The target was a DUF1311 domain-containing protein from Enterobacteriaceae, possibly a single domain of the full protein, and the binder was a nanobody of 112 residues.

Target sequence: MKLNIILSTLLLTVSCAGSAASFDCHRATGTDEKTICTDRQLSELDTEMAIKYHWLKGLAGMGVAGEMEDTQRAWLKKRQSCGSDSACLRTRYRQRIQALDKIYDSIPGPVI

Starting nanobody: EVQLVESGGGLVQAGGSLRLSCVASGIPVGSSALAWYRQPPGNERDWVATILLNLTKYADSVKGRFTVSRDNAKNTLYLQMNSLEPEDTATYYCWDYKSKIWGQGTLVTVSS

Co-folded model of the target and the binder:
């Protein structure tokens, strides 16, 4: 296969399958997940949330980390209830990110 | 392999400014939790600042004077130090929370 044919098919608008950091878009089954995977703004919000969740849980003490896991599960149910409503999904993500940012403000300086 | 290389230290008069750099390889600075620490002569390493995405946190002794930032294109972490005081004299290190890797350090000497 010659790369010259590939250049013709690039059409400049090939949208790679959408991505998310907190779940596998190839295995997405919920309407909320499918919507997130196809919406750049929602995909970027999911990435921000996932990175913050991962790192803050590792920086926090065991009690705070456990509470973060519980509230993450509860938040995922709220996100699922949005279905394909992008405005609802954006609101859920921004609220979760704000909650994670407050947790970060409460953590004392890191220990080596 | 993660490597962190600090630079930008030197001798500066009290009230002056310096910008430290930490060039990273093996990790993406833009999505990593990174920190600056400092070790005053004859003392233990003290936490200075942490950055994760848009979230920053500072030790009380440097708030309002120091700013942590990054340049993702150069994979570099920065520490802008303003209104320097003799008590800021230390070897400054960058730190990656995931790999537990330190840089070699850069010496800052603040003369009165």
């Amino acid at each position: 296969m010659k790369l010259n044919i590939i250049l013709s098919t690039l059409l400049l608008t090939v949208s790679c399958a959408g991505s998310a950091a907190s779940f596998d878009c190839h295995r997405a089954t919920g309407t909320d997940e499918k919507t997130i995977c196809t919406d750049r703004q929602l995909s970027e919000l999911d990435t921000e949330m996932a990175i913050k969740y991962h790192w803050l849980k590792g920086l926090a003490g065991m009690g705070v980390a456990g509470e973060m896991e519980d509230t993450q599960r509860a938040w995922l149910k709220k996100r699922q209830s949005c279905g394909s409503d992008s405005a609802c999904l954006r609101t859920r993500y921004r609220q979760r990110i704000q909650a994670l940012d407050k947790i970060y403000d409460s953590i004392p300086g890191p220990v080596i | 392999e993660v490597q962190l290389v600090e630079s930008g230290g030197g001798l500066v008069q009290a009230g002056g400014s310096l910008r430290l750099s930490c060039v990273a390889s093996g990790i993406p600075v833009g999505s990593s939790a990174l920190a600056w620490y400092r070790q005053p002569p004859g003392n233990e390493r003290d936490w200075v600042a942490t950055i994760l995405l848009n979230l920053t946190k500072y030790a009380d002794s440097v708030k309002g004077r120091f700013t942590v930032s990054r340049d993702n294109a150069k994979n570099t972490l920065y520490l802008q130090m303003n209104s320097l005081e003799p008590e800021d004299t230390a070897t400054y290190y960058c730190w990656d929370y995931k790999s537990k890797i330190w840089g070699q350090g850069t010496l800052v000497t603040v003369s009165s």

The site on the target was mostly helical. It took in a stretch bearing E48, I51, K52, W55 and L59, and a region near the C-terminus bearing D101, Y104, D105, I107 and G109 through I112. Numbering ran sequentially along each chain rather than by an antibody scheme.

All structures were predicted, and every verdict on binding came from computed assessment of their interfaces, not from measurement. Each trial made replacements in the incumbent, the best nanobody up to that point, and was compared with it.

## Trial 1: L52Q and W95E

Binder L52 in CDR2 rested against target W55, and binder W95 in CDR3 against target I112. The calculation strongly disfavored replacing them with glutamine and glutamate, and the starting design remained the incumbent. No reliable pose emerged. Putting polar groups in place of hydrophobic contacts was a plausible cause, though either replacement could have been responsible.

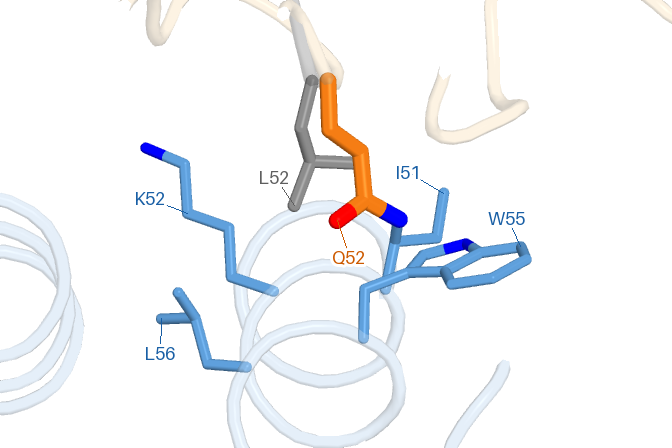
L52Q is overlaid on the earlier pose near target I51, K52 and W55, with the old side chain gray, the new one orange and target residues blue. Only one of the repeated predictions is pictured each time, with dashes for its possible hydrogen bonds; the description keeps to bonds found in a majority of the models.

## Trial 2: N54E

Binder N54 in CDR2 formed a hydrogen bond with target K52. With glutamate there, predicted affinity decreased, and the replacement was dropped. E54 made a salt bridge to K52 but also lay close to target E48 and D101. Repulsion from these acids probably outweighed the new attraction.

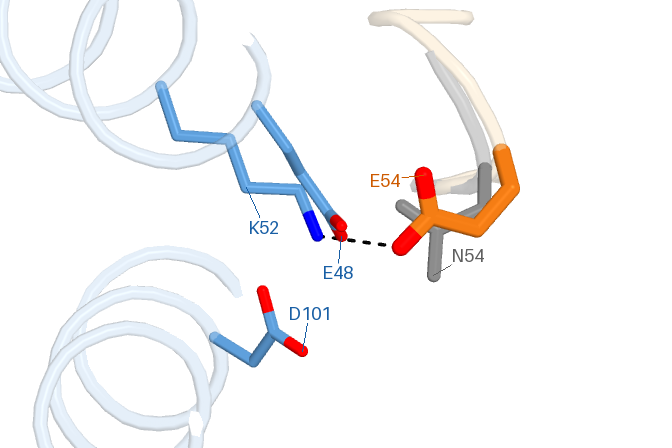
N54E is shown with target E48, K52 and D101.

## Trial 3: S31T

Binder S31 in CDR1 used its backbone to hydrogen-bond with target W55. Threonine left the modelled interface about as good as before, so serine stayed. T31 leaned on target I51, while the backbone bond was no longer seen. The gain and loss may have cancelled.

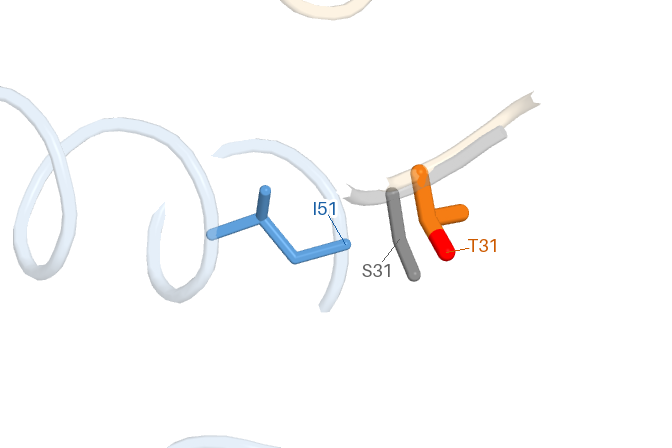
S31T is shown beside target I51.

## Trial 4: T50E and L55I

Both replacements fell in CDR2. Binder T50 only grazed target Y104 and P110, whereas binder L55 sat against target K52, D101 and Y104. The modelled interface deteriorated sharply, and neither was kept. The variant could not be placed with confidence. Glutamate may have been hard to bury, or isoleucine's branching near the backbone may have spoiled the fit.

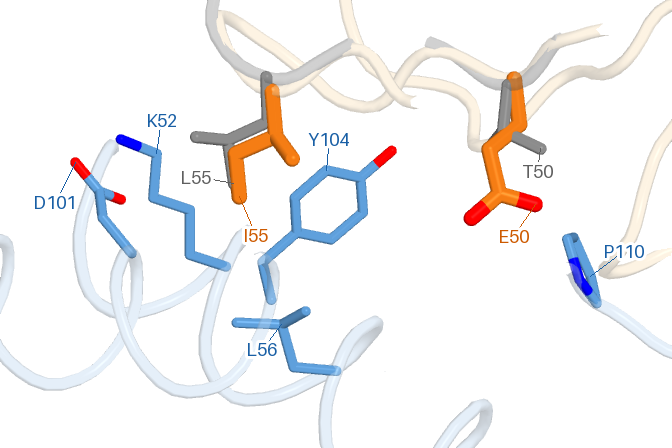
L55I and T50E are overlaid on the earlier pose near target K52, D101, Y104 and P110.

## Trial 5: K98A

Binder K98 in CDR3 lay against target W55. Predicted affinity was essentially unchanged with alanine, and the incumbent stood. A98 still touched W55, suggesting that the lysine's length and charge added little.

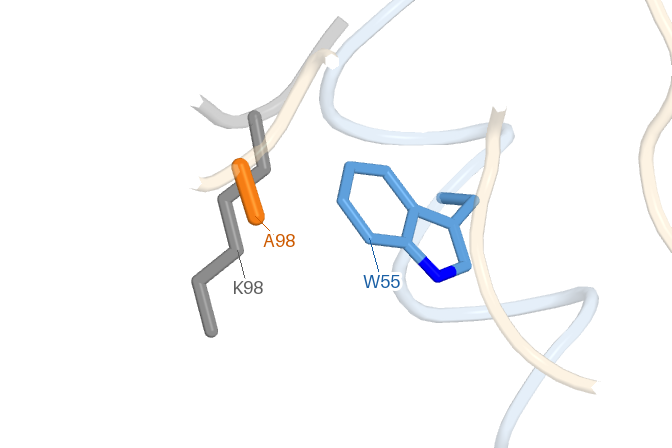
K98A is shown beside target W55.

## Trial 6: N54R and K98I

Arginine replaced binder N54, the hydrogen-bond partner of target K52, and isoleucine replaced binder K98, next to target W55. The pair was heavily disfavored by the calculation and discarded. No dependable binding mode was found. A long, positive arginine beside K52 seemed the likelier problem, although position 98's tolerance of alanine did not guarantee room for isoleucine.

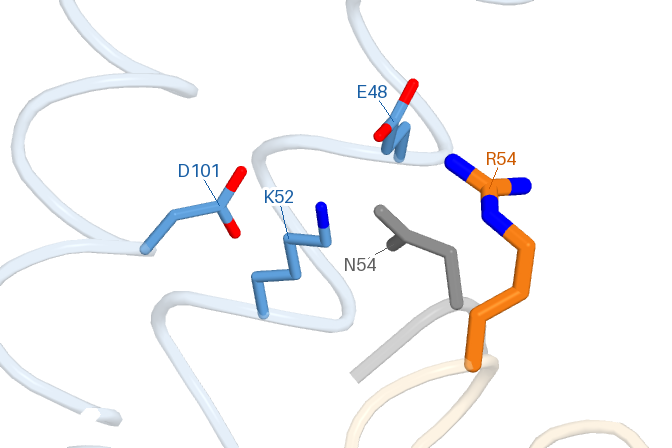
N54R is shown with target E48, K52 and D101.

## Trial 7: N54W

Binder N54, with its hydrogen bond to target K52, was changed to tryptophan alone. Predicted affinity decreased steeply, and asparagine was retained. The prediction settled on no clear pose. Together with the glutamate and arginine results, this suggested that the mixed charges of target E48, K52 and D101 suited a small, neutral, polar partner.

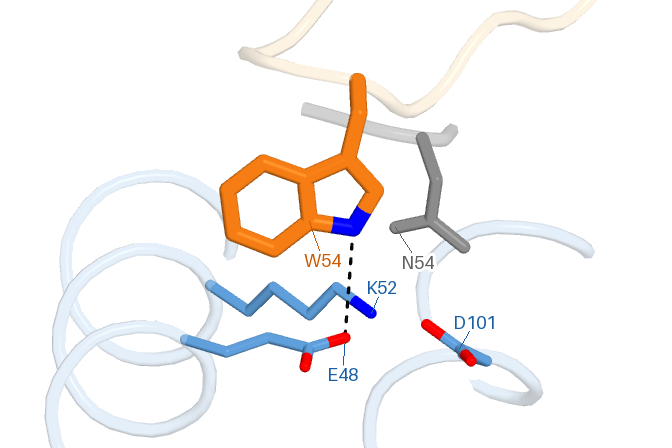
N54W is shown with target E48, K52 and D101.

## Trial 8: L55Y and K57L

Binder L55 contacted target K52, D101 and Y104. Binder K57, also in CDR2, lay along Y104 and hydrogen-bonded to the backbone of target Y104, D105 and I107. With tyrosine and leucine in their places, the modelled interface deteriorated greatly, and the incumbent stayed. The pose was too uncertain to interpret. Leucine lacked lysine's hydrogen-bonding amine and tyrosine added bulk, so either could have done the damage.

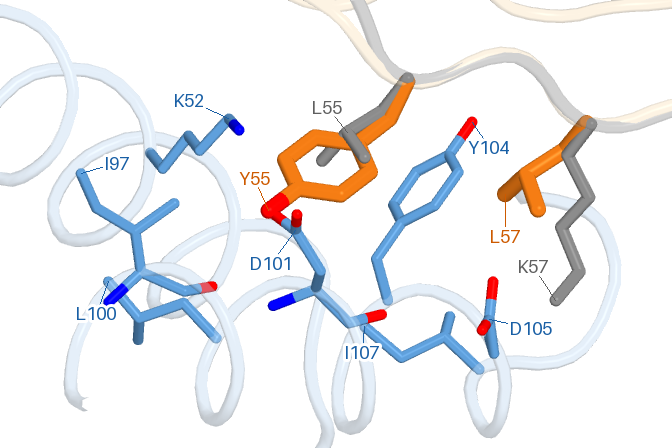
K57L and L55Y are overlaid on the earlier pose near target K52, D101, Y104, D105 and I107.

## Trial 9: L55Y

Here tyrosine alone replaced binder L55, amid target K52, D101 and Y104. The calculation strongly disfavored it, and leucine remained. Again there was no trustworthy pose, so L55Y was sufficient to disrupt the model even with binder K57 intact. The space probably fitted leucine's shape too closely to admit a rigid ring.

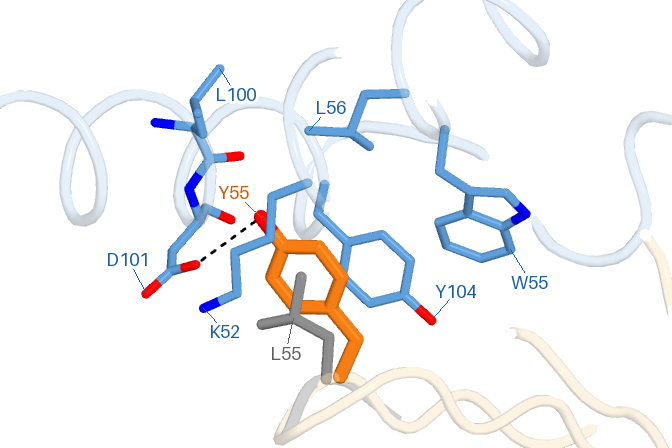
L55Y is shown among target K52, W55, D101 and Y104.

## Trial 10: S31F and L55I

Phenylalanine replaced binder S31, whose backbone bonded to target W55, and isoleucine replaced binder L55, beside target K52, D101 and Y104. A large decrease in predicted affinity followed, and both were rejected. No convincing complex formed in the model. L55I had now appeared in two such variants, hinting that even leucine's isomer fitted poorly, but it was never tested alone.

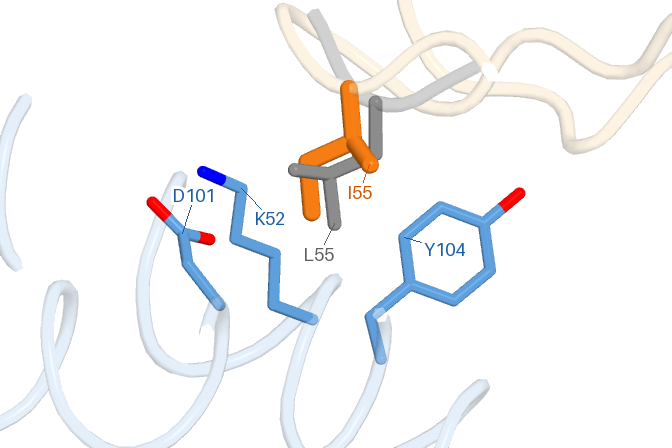
L55I is shown with target K52, D101 and Y104.

## Trial 11: T50N and Y97R

Binder T50 brushed target Y104 and P110, while binder Y97 in CDR3 rested on target L59 and P110. With asparagine and arginine, the modelled interface improved greatly, and this variant became the incumbent.

N50 made only glancing contact with target Y104 and G109. R97 kept the contact with L59 and exchanged P110 for target W55. Arginine's flexible chain and flat guanidinium group can lie well against tryptophan, which offered a likely explanation, but the gain belonged to the pair.

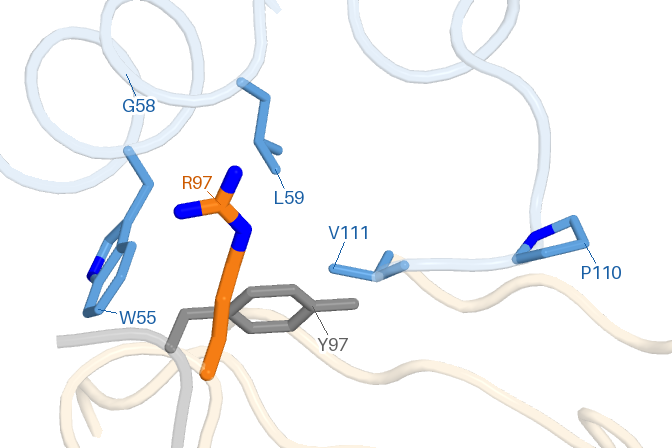
Y97R is shown with target W55, L59, P110 and V111.

## Trial 12: A33I and K57F

Binder A33 in CDR1 touched target W55, and binder K57 lay on target Y104 while bonding to the backbone of Y104, D105 and I107. Isoleucine and phenylalanine at these positions were strongly disfavored by the calculation and were not adopted. The binder's placement became unreliable. Phenylalanine could not supply lysine's hydrogen bonds, a likely cost, while the effect of A33I remained unknown.

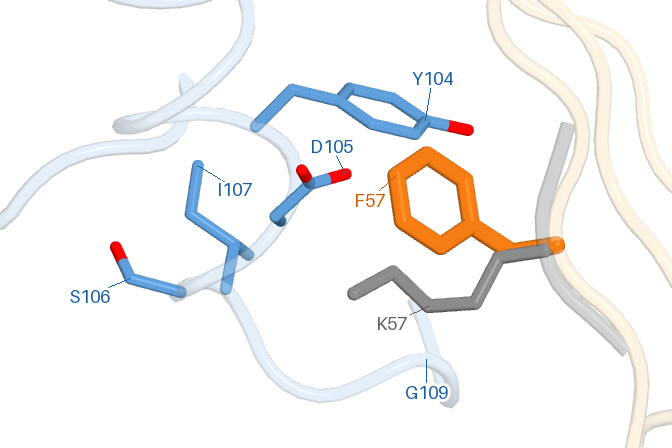
K57F is overlaid on the earlier pose near target Y104, D105 and I107.

## Trial 13: A33L

Binder A33, in contact with target W55, was enlarged to leucine. Predicted affinity increased, making this the new incumbent. L33 kept W55 and also reached target L59 and I112, and binder N50 now pressed against I112 as well. The larger side chain apparently filled hydrophobic space that alanine had left open between the helix and the target's C-terminus.

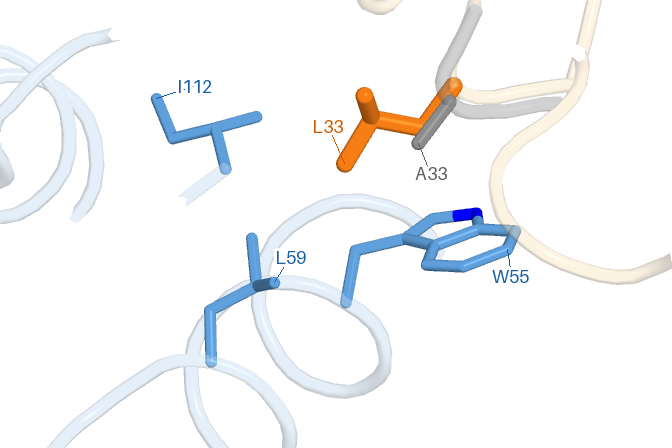
A33L is shown with target W55, L59 and I112.

## Trial 14: K57Y

Binder K57 now touched target I112 as well as Y104, and still bonded to the backbone of Y104, D105 and I107. Tyrosine made the modelled interface deteriorate severely, so lysine stayed. No credible pose was obtained. This single replacement supported the idea that lysine's slender chain and amine, able to reach several backbone carbonyls, did something that leucine and the aromatic residues could not.

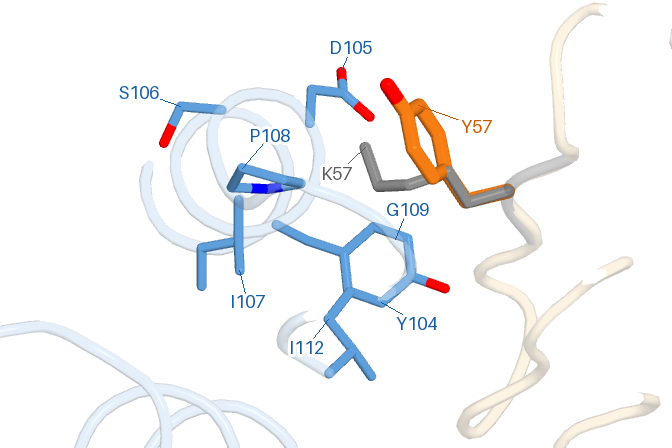
K57Y is overlaid on the earlier pose near target Y104, D105, I107 and I112.

## Trial 15: N50L and L52K

Binder N50 lay against target I112, and binder L52 against target W55. Changing them to leucine and lysine decreased predicted affinity by a wide margin, and the incumbent held. The model gave no firm pose. Burying a charge at position 52 may have been costly, as may losing the polar amide at position 50.

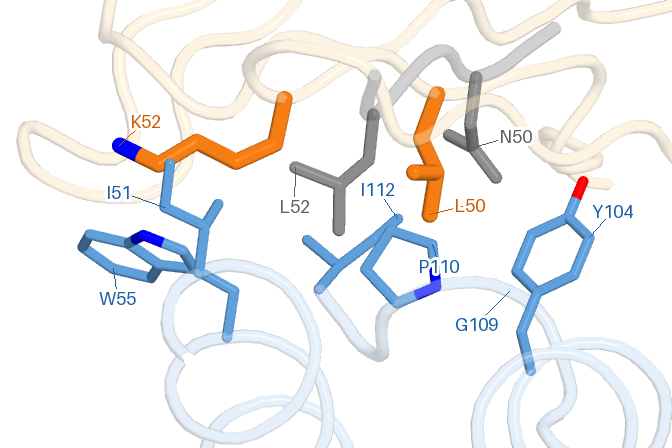
N50L and L52K are shown with target W55, Y104, G109 and I112.

## Trial 16: L55K and R97F

Lysine replaced binder L55, which met target K52, D101 and Y104, and phenylalanine replaced binder R97, which lay on target W55. The calculation disfavored this pair heavily, and it was set aside.

K55 kept D101 and Y104 and formed a salt bridge with target D105, but lost K52. F97 touched target L59 rather than W55. Binder S31 and L52 gained contacts with target I51 and Y104, respectively, while binder L33 and N50 both lost target I112. The new contacts apparently could not repay the packing lost around W55, K52 and I112.

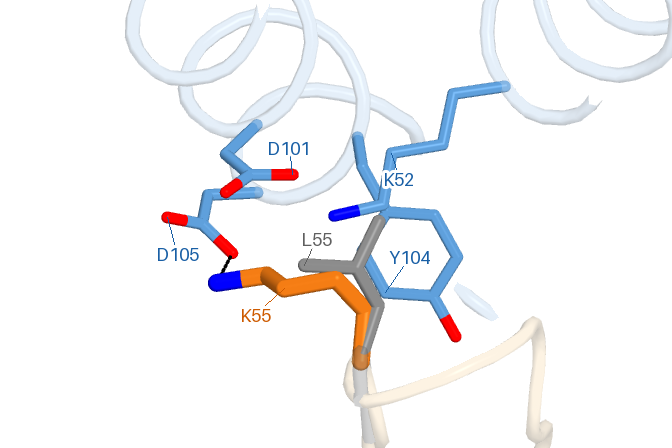
L55K is shown with target K52, D101, Y104 and D105.

## Trial 17: L52V and L55F

Binder L52, on target W55, was shortened to valine, and binder L55, among target K52, D101 and Y104, became phenylalanine. The modelled interface deteriorated drastically, and both leucines were retained. No well-defined pose remained. Phenylalanine may have crowded position 55 as tyrosine seemed to, and valine may have fallen short of W55. Keeping both positions hydrophobic was not enough.

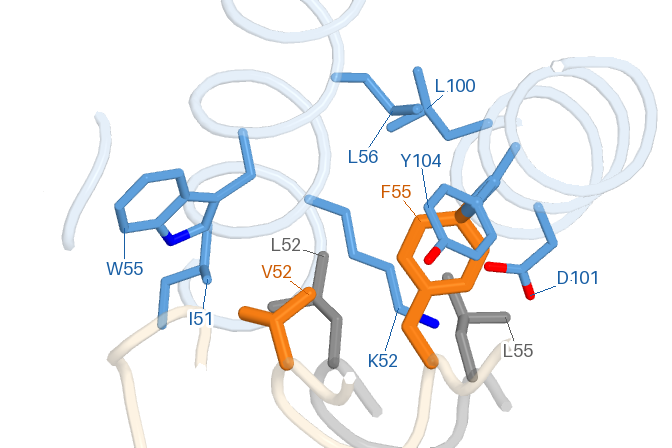
L55F and L52V are shown with target K52, W55, D101 and Y104.

## Trial 18: G30F and L33V

Binder G30 in CDR1 had no consistent contact with the target, while binder L33 touched target W55, L59 and I112. The calculation favored phenylalanine and valine at these positions, and the variant took over as incumbent.

F30 rested on target I51. V33 kept only W55, and binder L52 gained target Y104. The added hydrophobic contact may have more than covered valine's shorter reach, or the smaller residue may have let CDR2 settle closer. Neither replacement was tested separately.

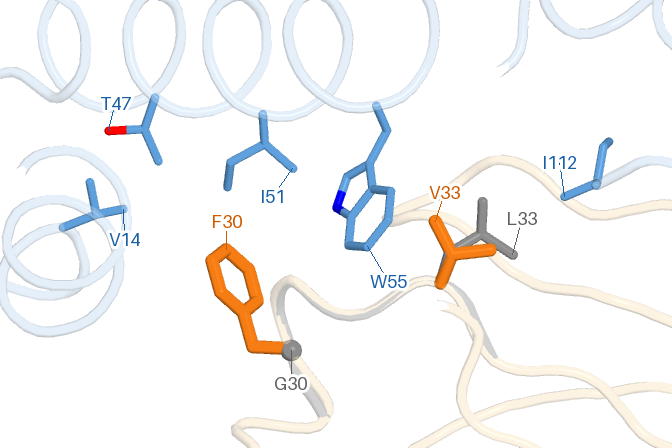
L33V and G30F are shown near target I51, W55 and I112, with the old binder overlaid on the new pose.

## Trial 19: N50T and R97K

In the incumbent, binder N50 touched target I112 and hydrogen-bonded to the backbone of target G109. Binder R97 lay against target W55, L59 and I112 and bonded to the backbone of target V111. With threonine and lysine, predicted affinity decreased, and the pair was not carried forward.

T50 bonded to the backbone of target P110 instead. K97 preserved the packing but lost the bond to V111. Binder K57 left I112, picking up target P108 and V111 and a bond from its own backbone to target Y104. A looser hold on the target's last residues was a plausible cause, though it could not be assigned to one replacement.

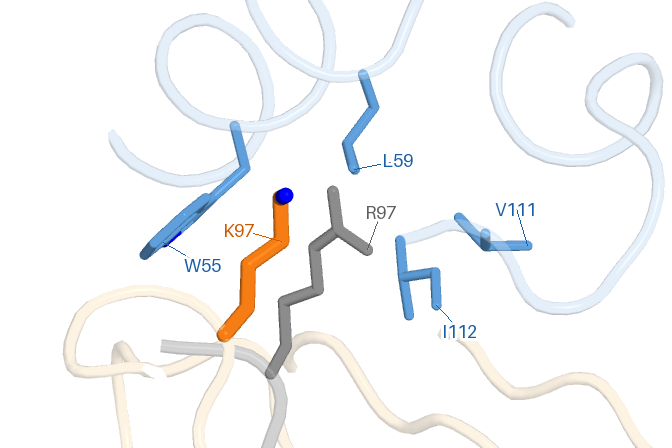
R97K is shown with target W55, L59, V111 and I112.

## What the predictions favored

The best design overall came from trial 18 and differed from the start by G30F, A33V, T50N and Y97R. Its interface was confidently modelled, and its predicted affinity was far higher than that of the starting nanobody.

Final nanobody: EVQLVESGGGLVQAGGSLRLSCVASGIPVFSSVLAWYRQPPGNERDWVANILLNLTKYADSVKGRFTVSRDNAKNTLYLQMNSLEPEDTATYYCWDRKSKIWGQGTLVTVSS

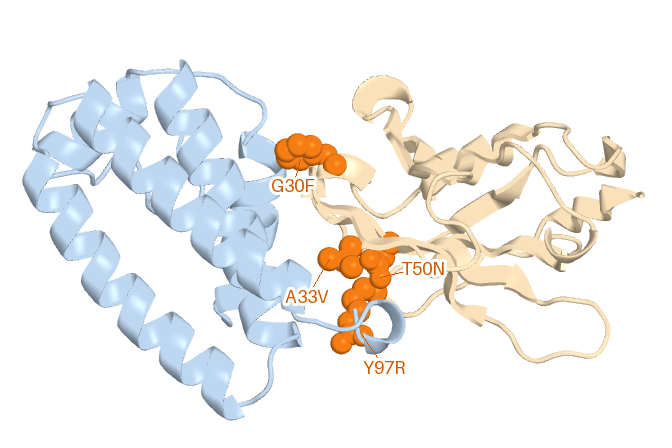
The whole final complex is shown with the target pale blue, the binder pale orange and the side chains that differ from the start as orange spheres.

The predictions favored hydrophobic cover for the target helix bearing I51 and W55. Binder V33, L52, R97 and K98 surrounded W55, while binder F30, S31 and the untested L53 met I51. Position 33 did better with leucine than alanine, and accepted valine alongside F30. Positions 31 and 98 tolerated threonine and alanine, respectively.

CDR2 was the most demanding region. The calculation preferred a small neutral amide at binder position 54, leucine at 55, and lysine at 57 to reach the target backbone from Y104 to I107. It also favored N50 and R97 together, which combined packing on target I112 with hydrogen bonds to the nearby backbone, while framework W47 covered target G109 and P110.

The predictions argued against charge or bulk at binder position 54 and aromatic rings at 55 or 57. Replacing binder L52 also looked risky, although it was only tried in pairs. Neither new salt bridge came with a modelled gain, so close packing and well-placed hydrogen bonds appeared to serve this target better than added charge pairs.